# Side-chain swaps in a minibinder against Cpp4

The target was the bacterial protein Cpp4: MRTEYKHNPPIPYSLHDMRVKKIIIQDQTIALEFEDGYEKLTEPFEQVEGNITIEGVDFDCTCVMLQSKWGNYGKFNGEKLELEHFIKRYKNYSFEIVNELYGYNQVLYSGYLSILETEDLVQMDISIYFTGKIIYDTKE

Starting binder: MTELEMIADLVLRLADDNDPNYHWLALRDGRRIDIYVSDYEDHYIFEFIDEDGNVDELIVEKQ

Predicted starting complex, target first:
Amino acid sequence: MRTEYKHNPPIPYSLHDMRVKKIIIQDQTIALEFEDGYEKLTEPFEQVEGNITIEGVDFDCTCVMLQSKWGNYGKFNGEKLELEHFIKRYKNYSFEIVNELYGYNQVLYSGYLSILETEDLVQMDISIYFTGKIIYDTKE
Amino acid sequence: MTELEMIADLVLRLADDNDPNYHWLALRDGRRIDIYVSDYEDHYIFEFIDEDGNVDELIVEKQ
């Protein structure tokens, strides 16, 4: 017997190939600041400037995973960080989102972290456990 | 590593300590892939189901 997932958020925008320039923690929220916003999934289909706020975050169940340059796909070989530690360690970067994976009270943004000062490219996942909403804040 | 194998790996990472029985992948055009996981003693079976009902299957051995 399959149980229907009841906590699917509507996805009004696509984050594919969009770049996060800054992640901010404030109380129980995460703000993702985008370089160039994201793409509308309603007509007219166009890229709009905007950011994301995620509410009701459990930071003990939220993390960043940075895959080692020497690891391979299929096995995690790298560093797992609390989000606060990631924010403290990395200041000048561009995180390109490639995949958006959703679960019950969870989202994973997977992609590539470009570290501007070293020009390194690192595979990165942000796993977020949240009981609130994902809010898309567009400049309209 | 195939794209499906990469997605299965992400599902397992997202599940952390919990049963990874159902997730979904948002596609660029706003469509979705439903992902169901069956957890067996020595492997997982992933089913990837698109909105047209096409099913892809992947077997992942447990380490």

All structures and binding effects here are model predictions, and experiments might show something different.

## Step 1: I7N

I7N ranked far lower and was dropped. Binder I7, in the first helix, had only grazed target N99, yet with asparagine there the binder had no reliable placement. So faint a contact hardly explains this; the isoleucine may have supported the binder's own fold.

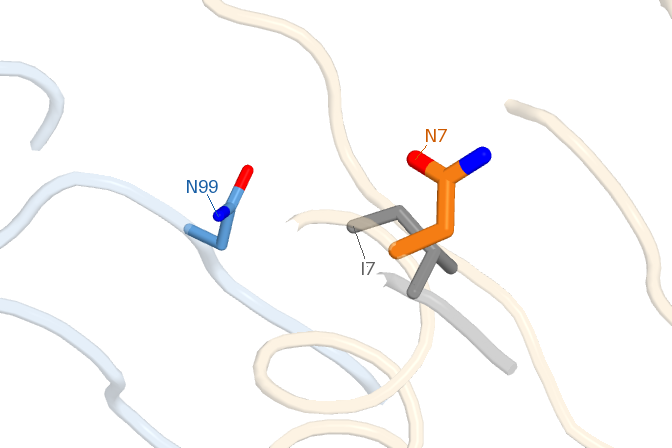
I7N near target N99, with the variant overlaid on the earlier pose (old side chain gray, new orange, target residues blue). These views use one predicted model apiece and draw its polar contacts as dashes; some don't hold up in repeat predictions, and the text doesn't count them.

## Step 2: M1R+V11I+D56T

With M1R+V11I+D56T the modelled interface improved, making this the parent sequence. Arginine lost the terminal methionine's contact with target Y73, helix position 11 still touched target L101, and position 56, in the fourth strand, stayed off the interface. Elsewhere, binder L10 reached target D125 and binder R13 reached target F76, while binder L14 lost contacts. No single swap clearly explains the gain.

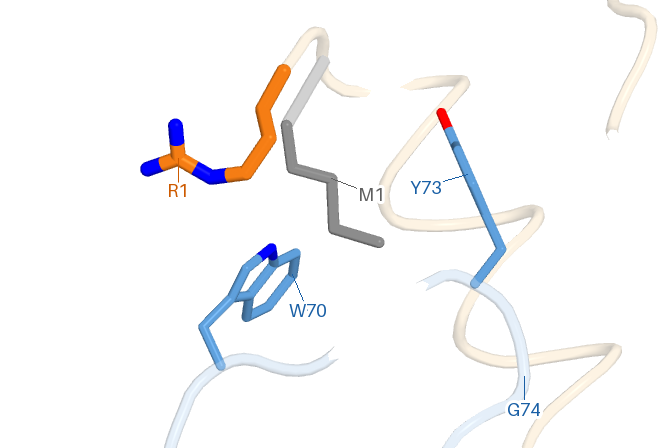
M1R with target W70, Y73 and G74.

## Step 3: L25E+A26E+L27D

L25E+A26E+L27D was predicted to be very harmful and was discarded. In the binder's first strand, L25 had rested against target L101, A26 had paired backbones with target E100, and L27 had brushed target H16. The variant had no dependable pose. Three consecutive acids probably suited neither the hydrophobic L101 nor the acidic E100.

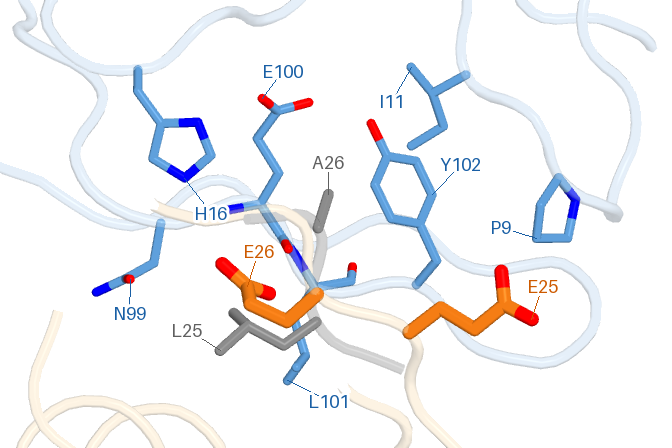
L25E and A26E near target E100, L101 and Y102, with the variant overlaid on the earlier pose.

## Step 4: D9L+R13W+H23T

D9L+R13W+H23T ranked lower, so the parent sequence stayed. On the binder helix, leucine lost D9's contact with target Y73 and its hydrogen bond to the target G74 backbone. Tryptophan lay against target M65 and F76 but gave up R13's hydrogen bond to Q67 and salt bridge to D125. In the first strand, T23 kept target L101 but lost Y102. The added hydrophobic surface apparently could not replace the polar bonds.

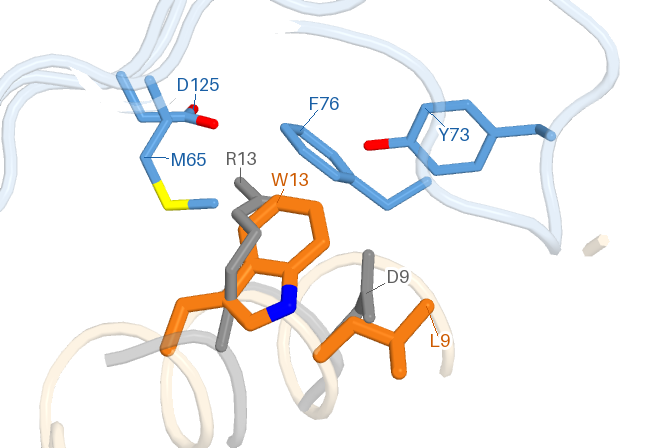
R13W and D9L with target M65, Y73, F76 and D125, the old binder overlaid on the new pose.

## Step 5: L10A+L12I+R28K

The modelled interface deteriorated with L10A+L12I+R28K, which was not kept. Binder L10 had sat against target L101, L108, S110 and D125, whereas alanine only skimmed L108 and D125. Binder I12 lost faint contacts with target Y73 and G74, while binder K28 preserved the salt bridge to target D17. Shrinking position 10 was the likeliest cause, though it was not tested alone.

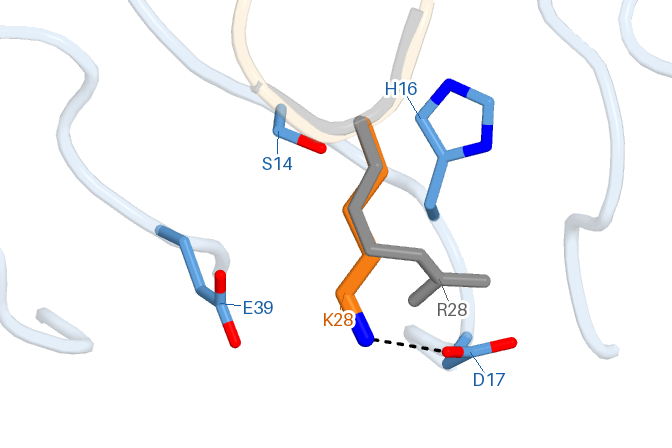
R28K with target S14, H16, D17 and E39.

## Step 6: R1T+R13K+R28M

R1T+R13K+R28M was predicted to be harmful and was set aside. Position 1 had no steady contact either way. Binder K13 kept the salt bridge to target D125 but lost the hydrogen bond to Q67, perhaps because lysine lacks arginine's broad spread of donors. Neutral binder M28 still touched target H16 but could not form the salt bridge to target D17. Either loss could have mattered.

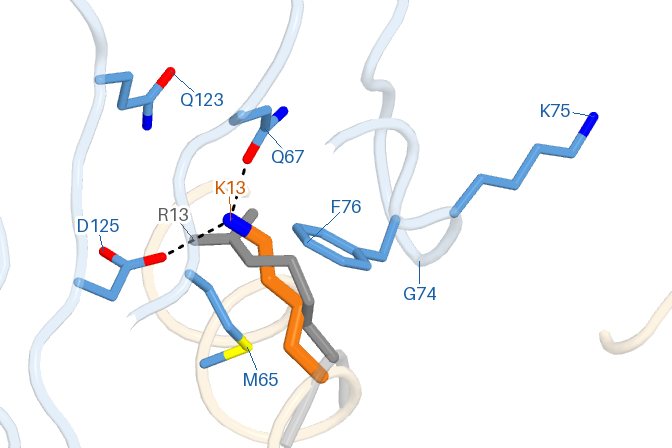
R13K with target M65, Q67, F76 and D125.

## Step 7: M6V+D19M+L27Q

M6V+D19M+L27Q ranked higher and became the parent sequence. Binder V6, in the helix, just reached target N99, and loop residue M19 had no steady contact. In the first strand, Q27 replaced a light touch on target H16 with backbone pairing to target E100 and further hydrogen bonds to E100 and the target Y13 backbone. Glutamine's amide, both donor and acceptor, plausibly suited this polar site. The pose also shifted, so the credit cannot go to one swap.

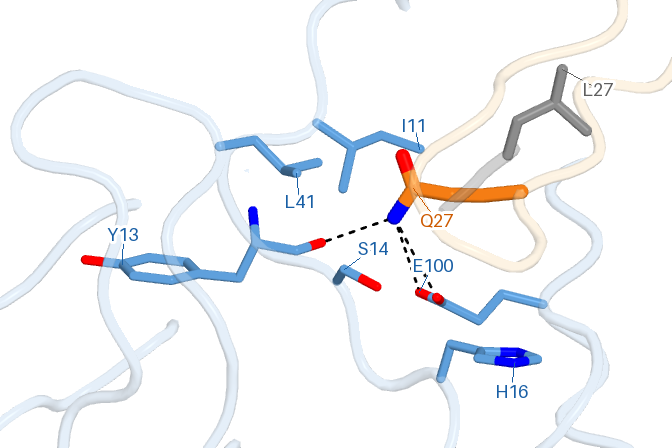
L27Q with target Y13, H16 and E100.

## Step 8: L14I

L14I was predicted to be harmless but brought no gain, so leucine stayed. Both side chains reached from the binder helix to target L108, suggesting that either branching pattern fitted this hydrophobic spot.

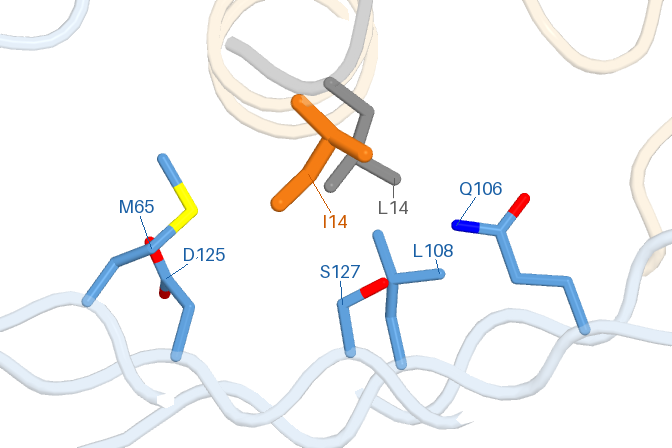
L14I with target M65, Q106 and L108.

## Step 9: R1M+N21D+L25K

R1M+N21D+L25K made the modelled interface deteriorate sharply and was rejected. Methionine lost the contact that binder R1 by then made with target Y73. In the loop after the helix, D21 kept N21's hydrogen bond to the target Y104 backbone but lost the bond to Q106, possibly because aspartate lacks an amide donor. Binder K25 retained backbone pairing with target Y102 and gained contacts with target H7 and I11, which evidently did not compensate.

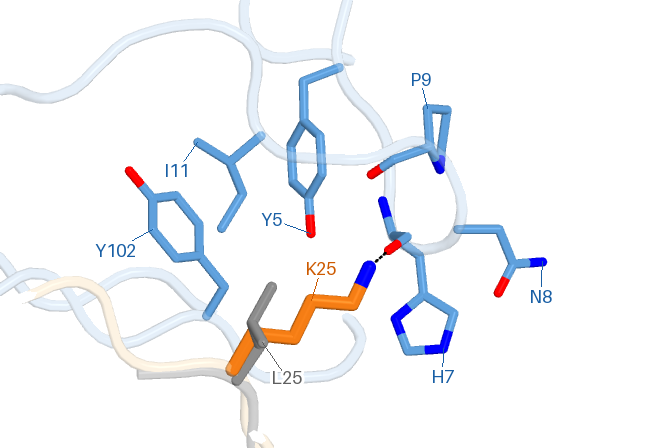
L25K with target H7, I11 and Y102.

## Step 10: L10Q+R13Y+N21V

L10Q+R13Y+N21V ranked much lower and went no further. Binder Q10 traded leucine's packing against target N99, L101, L108 and S110 for a hydrogen bond to S110. Binder Y13 engaged target K75 and F76, abandoning arginine's bonds to Q67, Q123 and D125. Binder V21 still touched target G103 and Y104 but made none of asparagine's hydrogen bonds. All three losses may have contributed.

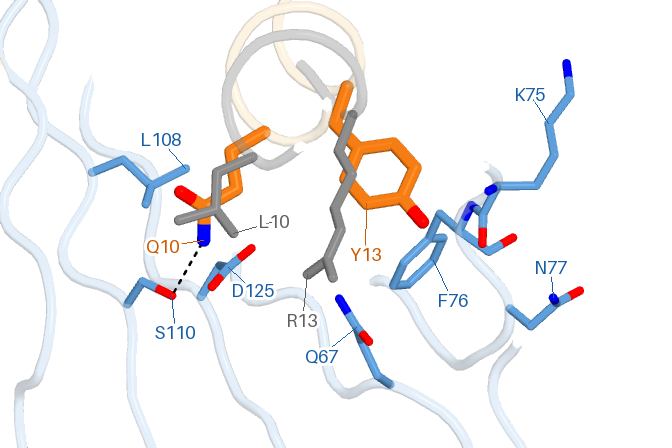
L10Q and R13Y with target F76, L108, S110 and D125.

## Step 11: I11V+L14N+R28Y

I11V+L14N+R28Y was predicted to be harmful, leaving the parent sequence unchanged. Binder position 11 grazed target L101 before and after. Binder N14 stayed against target L108 and added a hydrogen bond to D125, while binder R13 lost its bond to target Q123. Binder Y28 exchanged a hydrogen bond to target N99 for contact with H16. Placing a polar amide against L108 may have cost more than its new bond returned.

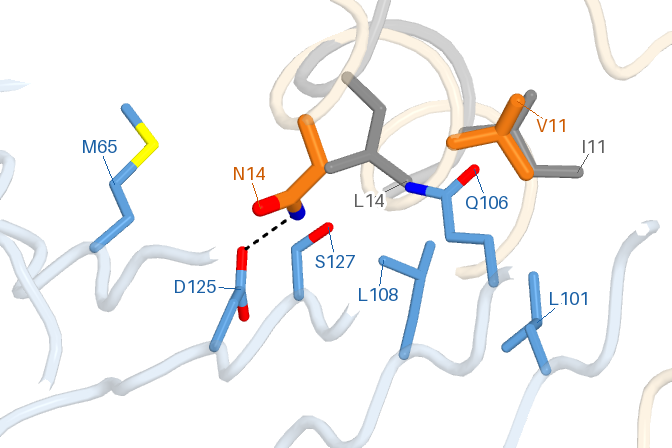
L14N and I11V with target L101, L108 and D125.

## Step 12: D17L

The modelled interface improved with D17L, which was carried forward. Binder D17, at the end of the helix, had no steady target contact in the parent sequence. Leucine settled against target M65, F76 and K80. This lone swap probably helped by covering a hydrophobic patch, including the lysine's nonpolar stem, that a short charged side chain left unused.

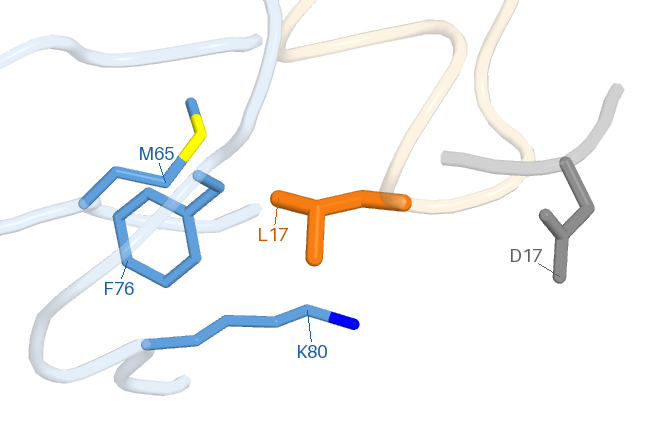
D17L with target M65, F76 and K80, the old binder overlaid on the new pose.

## Step 13: R1E

R1E ranked about level with the parent sequence and was not adopted. Binder R1 had rested on target Y73, which glutamate only brushed. Since reversing the charge changed so little, this terminal contact seemed minor.

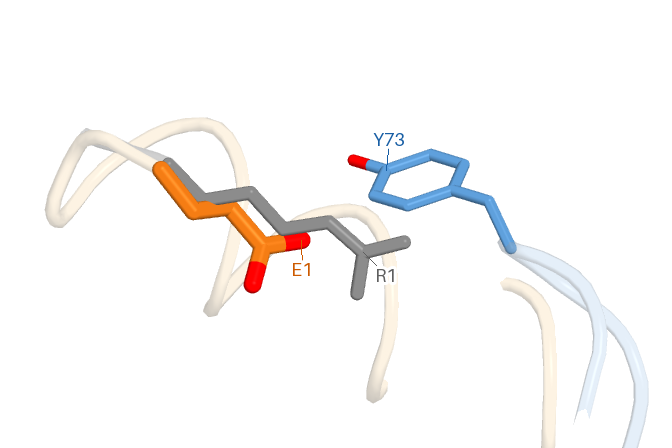
R1E with target Y73.

## Step 14: L17T+N21L+Q27R

L17T+N21L+Q27R was predicted to be strongly harmful and was abandoned. Small, polar T17 on the binder lost the contacts with target M65, F76 and K80. Binder L21 lost touch with the target, including the bonds to Y104 and Q106. Binder R27 kept backbone pairing with target E100 and touched target I11 and L41, but lost glutamine's other hydrogen bonds. Even beside an acidic residue, arginine formed no salt bridge.

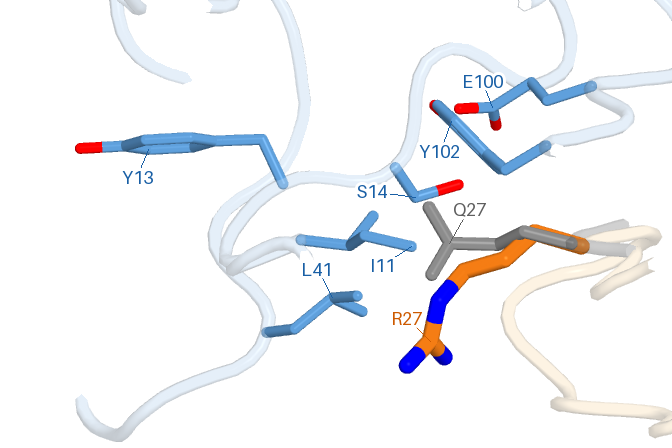
Q27R with target I11, Y13, L41 and E100.

## Step 15: L14A

L14A ranked lower, and leucine was retained. Binder L14 had lain against target M65 and L108, while alanine only grazed Q106. Given that isoleucine was tolerated, this position probably needed hydrophobic bulk more than one exact shape.

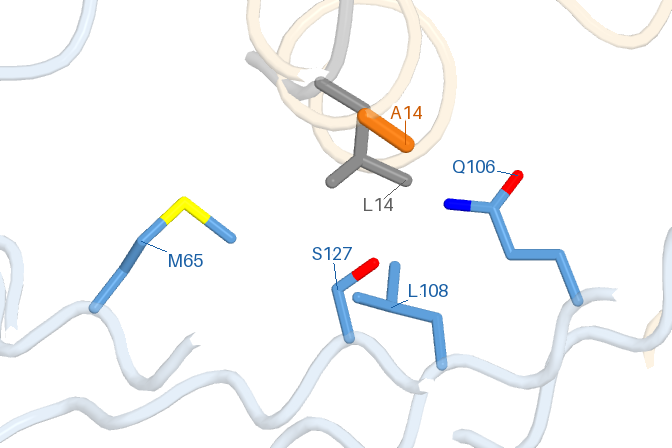
L14A with target M65, Q106 and L108.

## Step 16: E5I+L12W+Q27K

With E5I+L12W+Q27K the modelled interface deteriorated badly, so the parent sequence stood. On the binder helix, I5 lost a backbone hydrogen bond to target Y73, and W12 touched target G74 just as leucine had. Binder K27 lay against target I11 and L41 but lost all of glutamine's hydrogen bonds, including the backbone pairing with E100. That loss was a plausible cause, though not an isolated one.

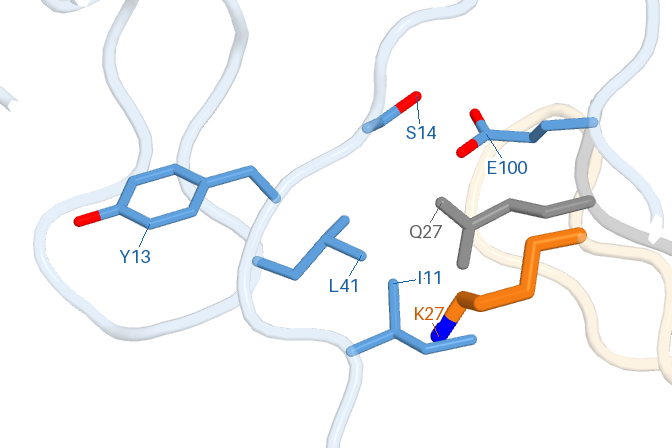
Q27K with target I11, Y13, L41 and E100.

## What the predictions favor against Cpp4

The best design came from step 12 and carried M1R+M6V+V11I+D17L+D19M+L27Q+D56T. It ranked far higher than the start, with a confidently predicted interface.

Final binder: RTELEVIADLILRLADLNMPNYHWLAQRDGRRIDIYVSDYEDHYIFEFIDEDGNVTELIVEKQ

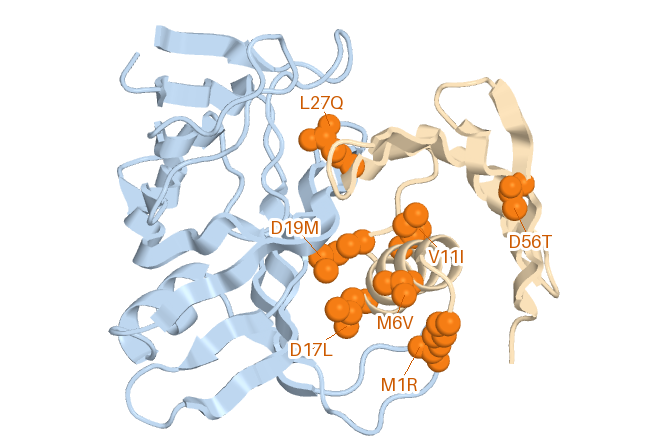
The final complex, with the target pale blue, the binder pale orange and side chains changed from the start as orange spheres.

On the binder helix, the predictions favor sizeable hydrophobic residues: leucine at 10 against target L101 and L108, leucine or isoleucine at 14 against L108, and leucine at 17 against M65 and F76. Among these, they favor arginine at 13, reaching target Q67 and D125, and aspartate at 9, bonding to the G74 backbone.

Beyond the helix, they favor neutral amides: binder N21 for target Y104 and Q106, and binder Q27 for target Y13 and E100. The binder's first strand should keep its backbone pairing with target E100 and Y102, with leucine at 25 and arginine at 28. Only positions 7, 14, 17 and 1 were swapped alone, so the other preferences are less certain.

Position 1 appears tolerant. The predictions argue against asparagine at 7, small or polar residues at 10, 14 and 17, aromatics or lysine at 13, and charged residues at 25 to 27.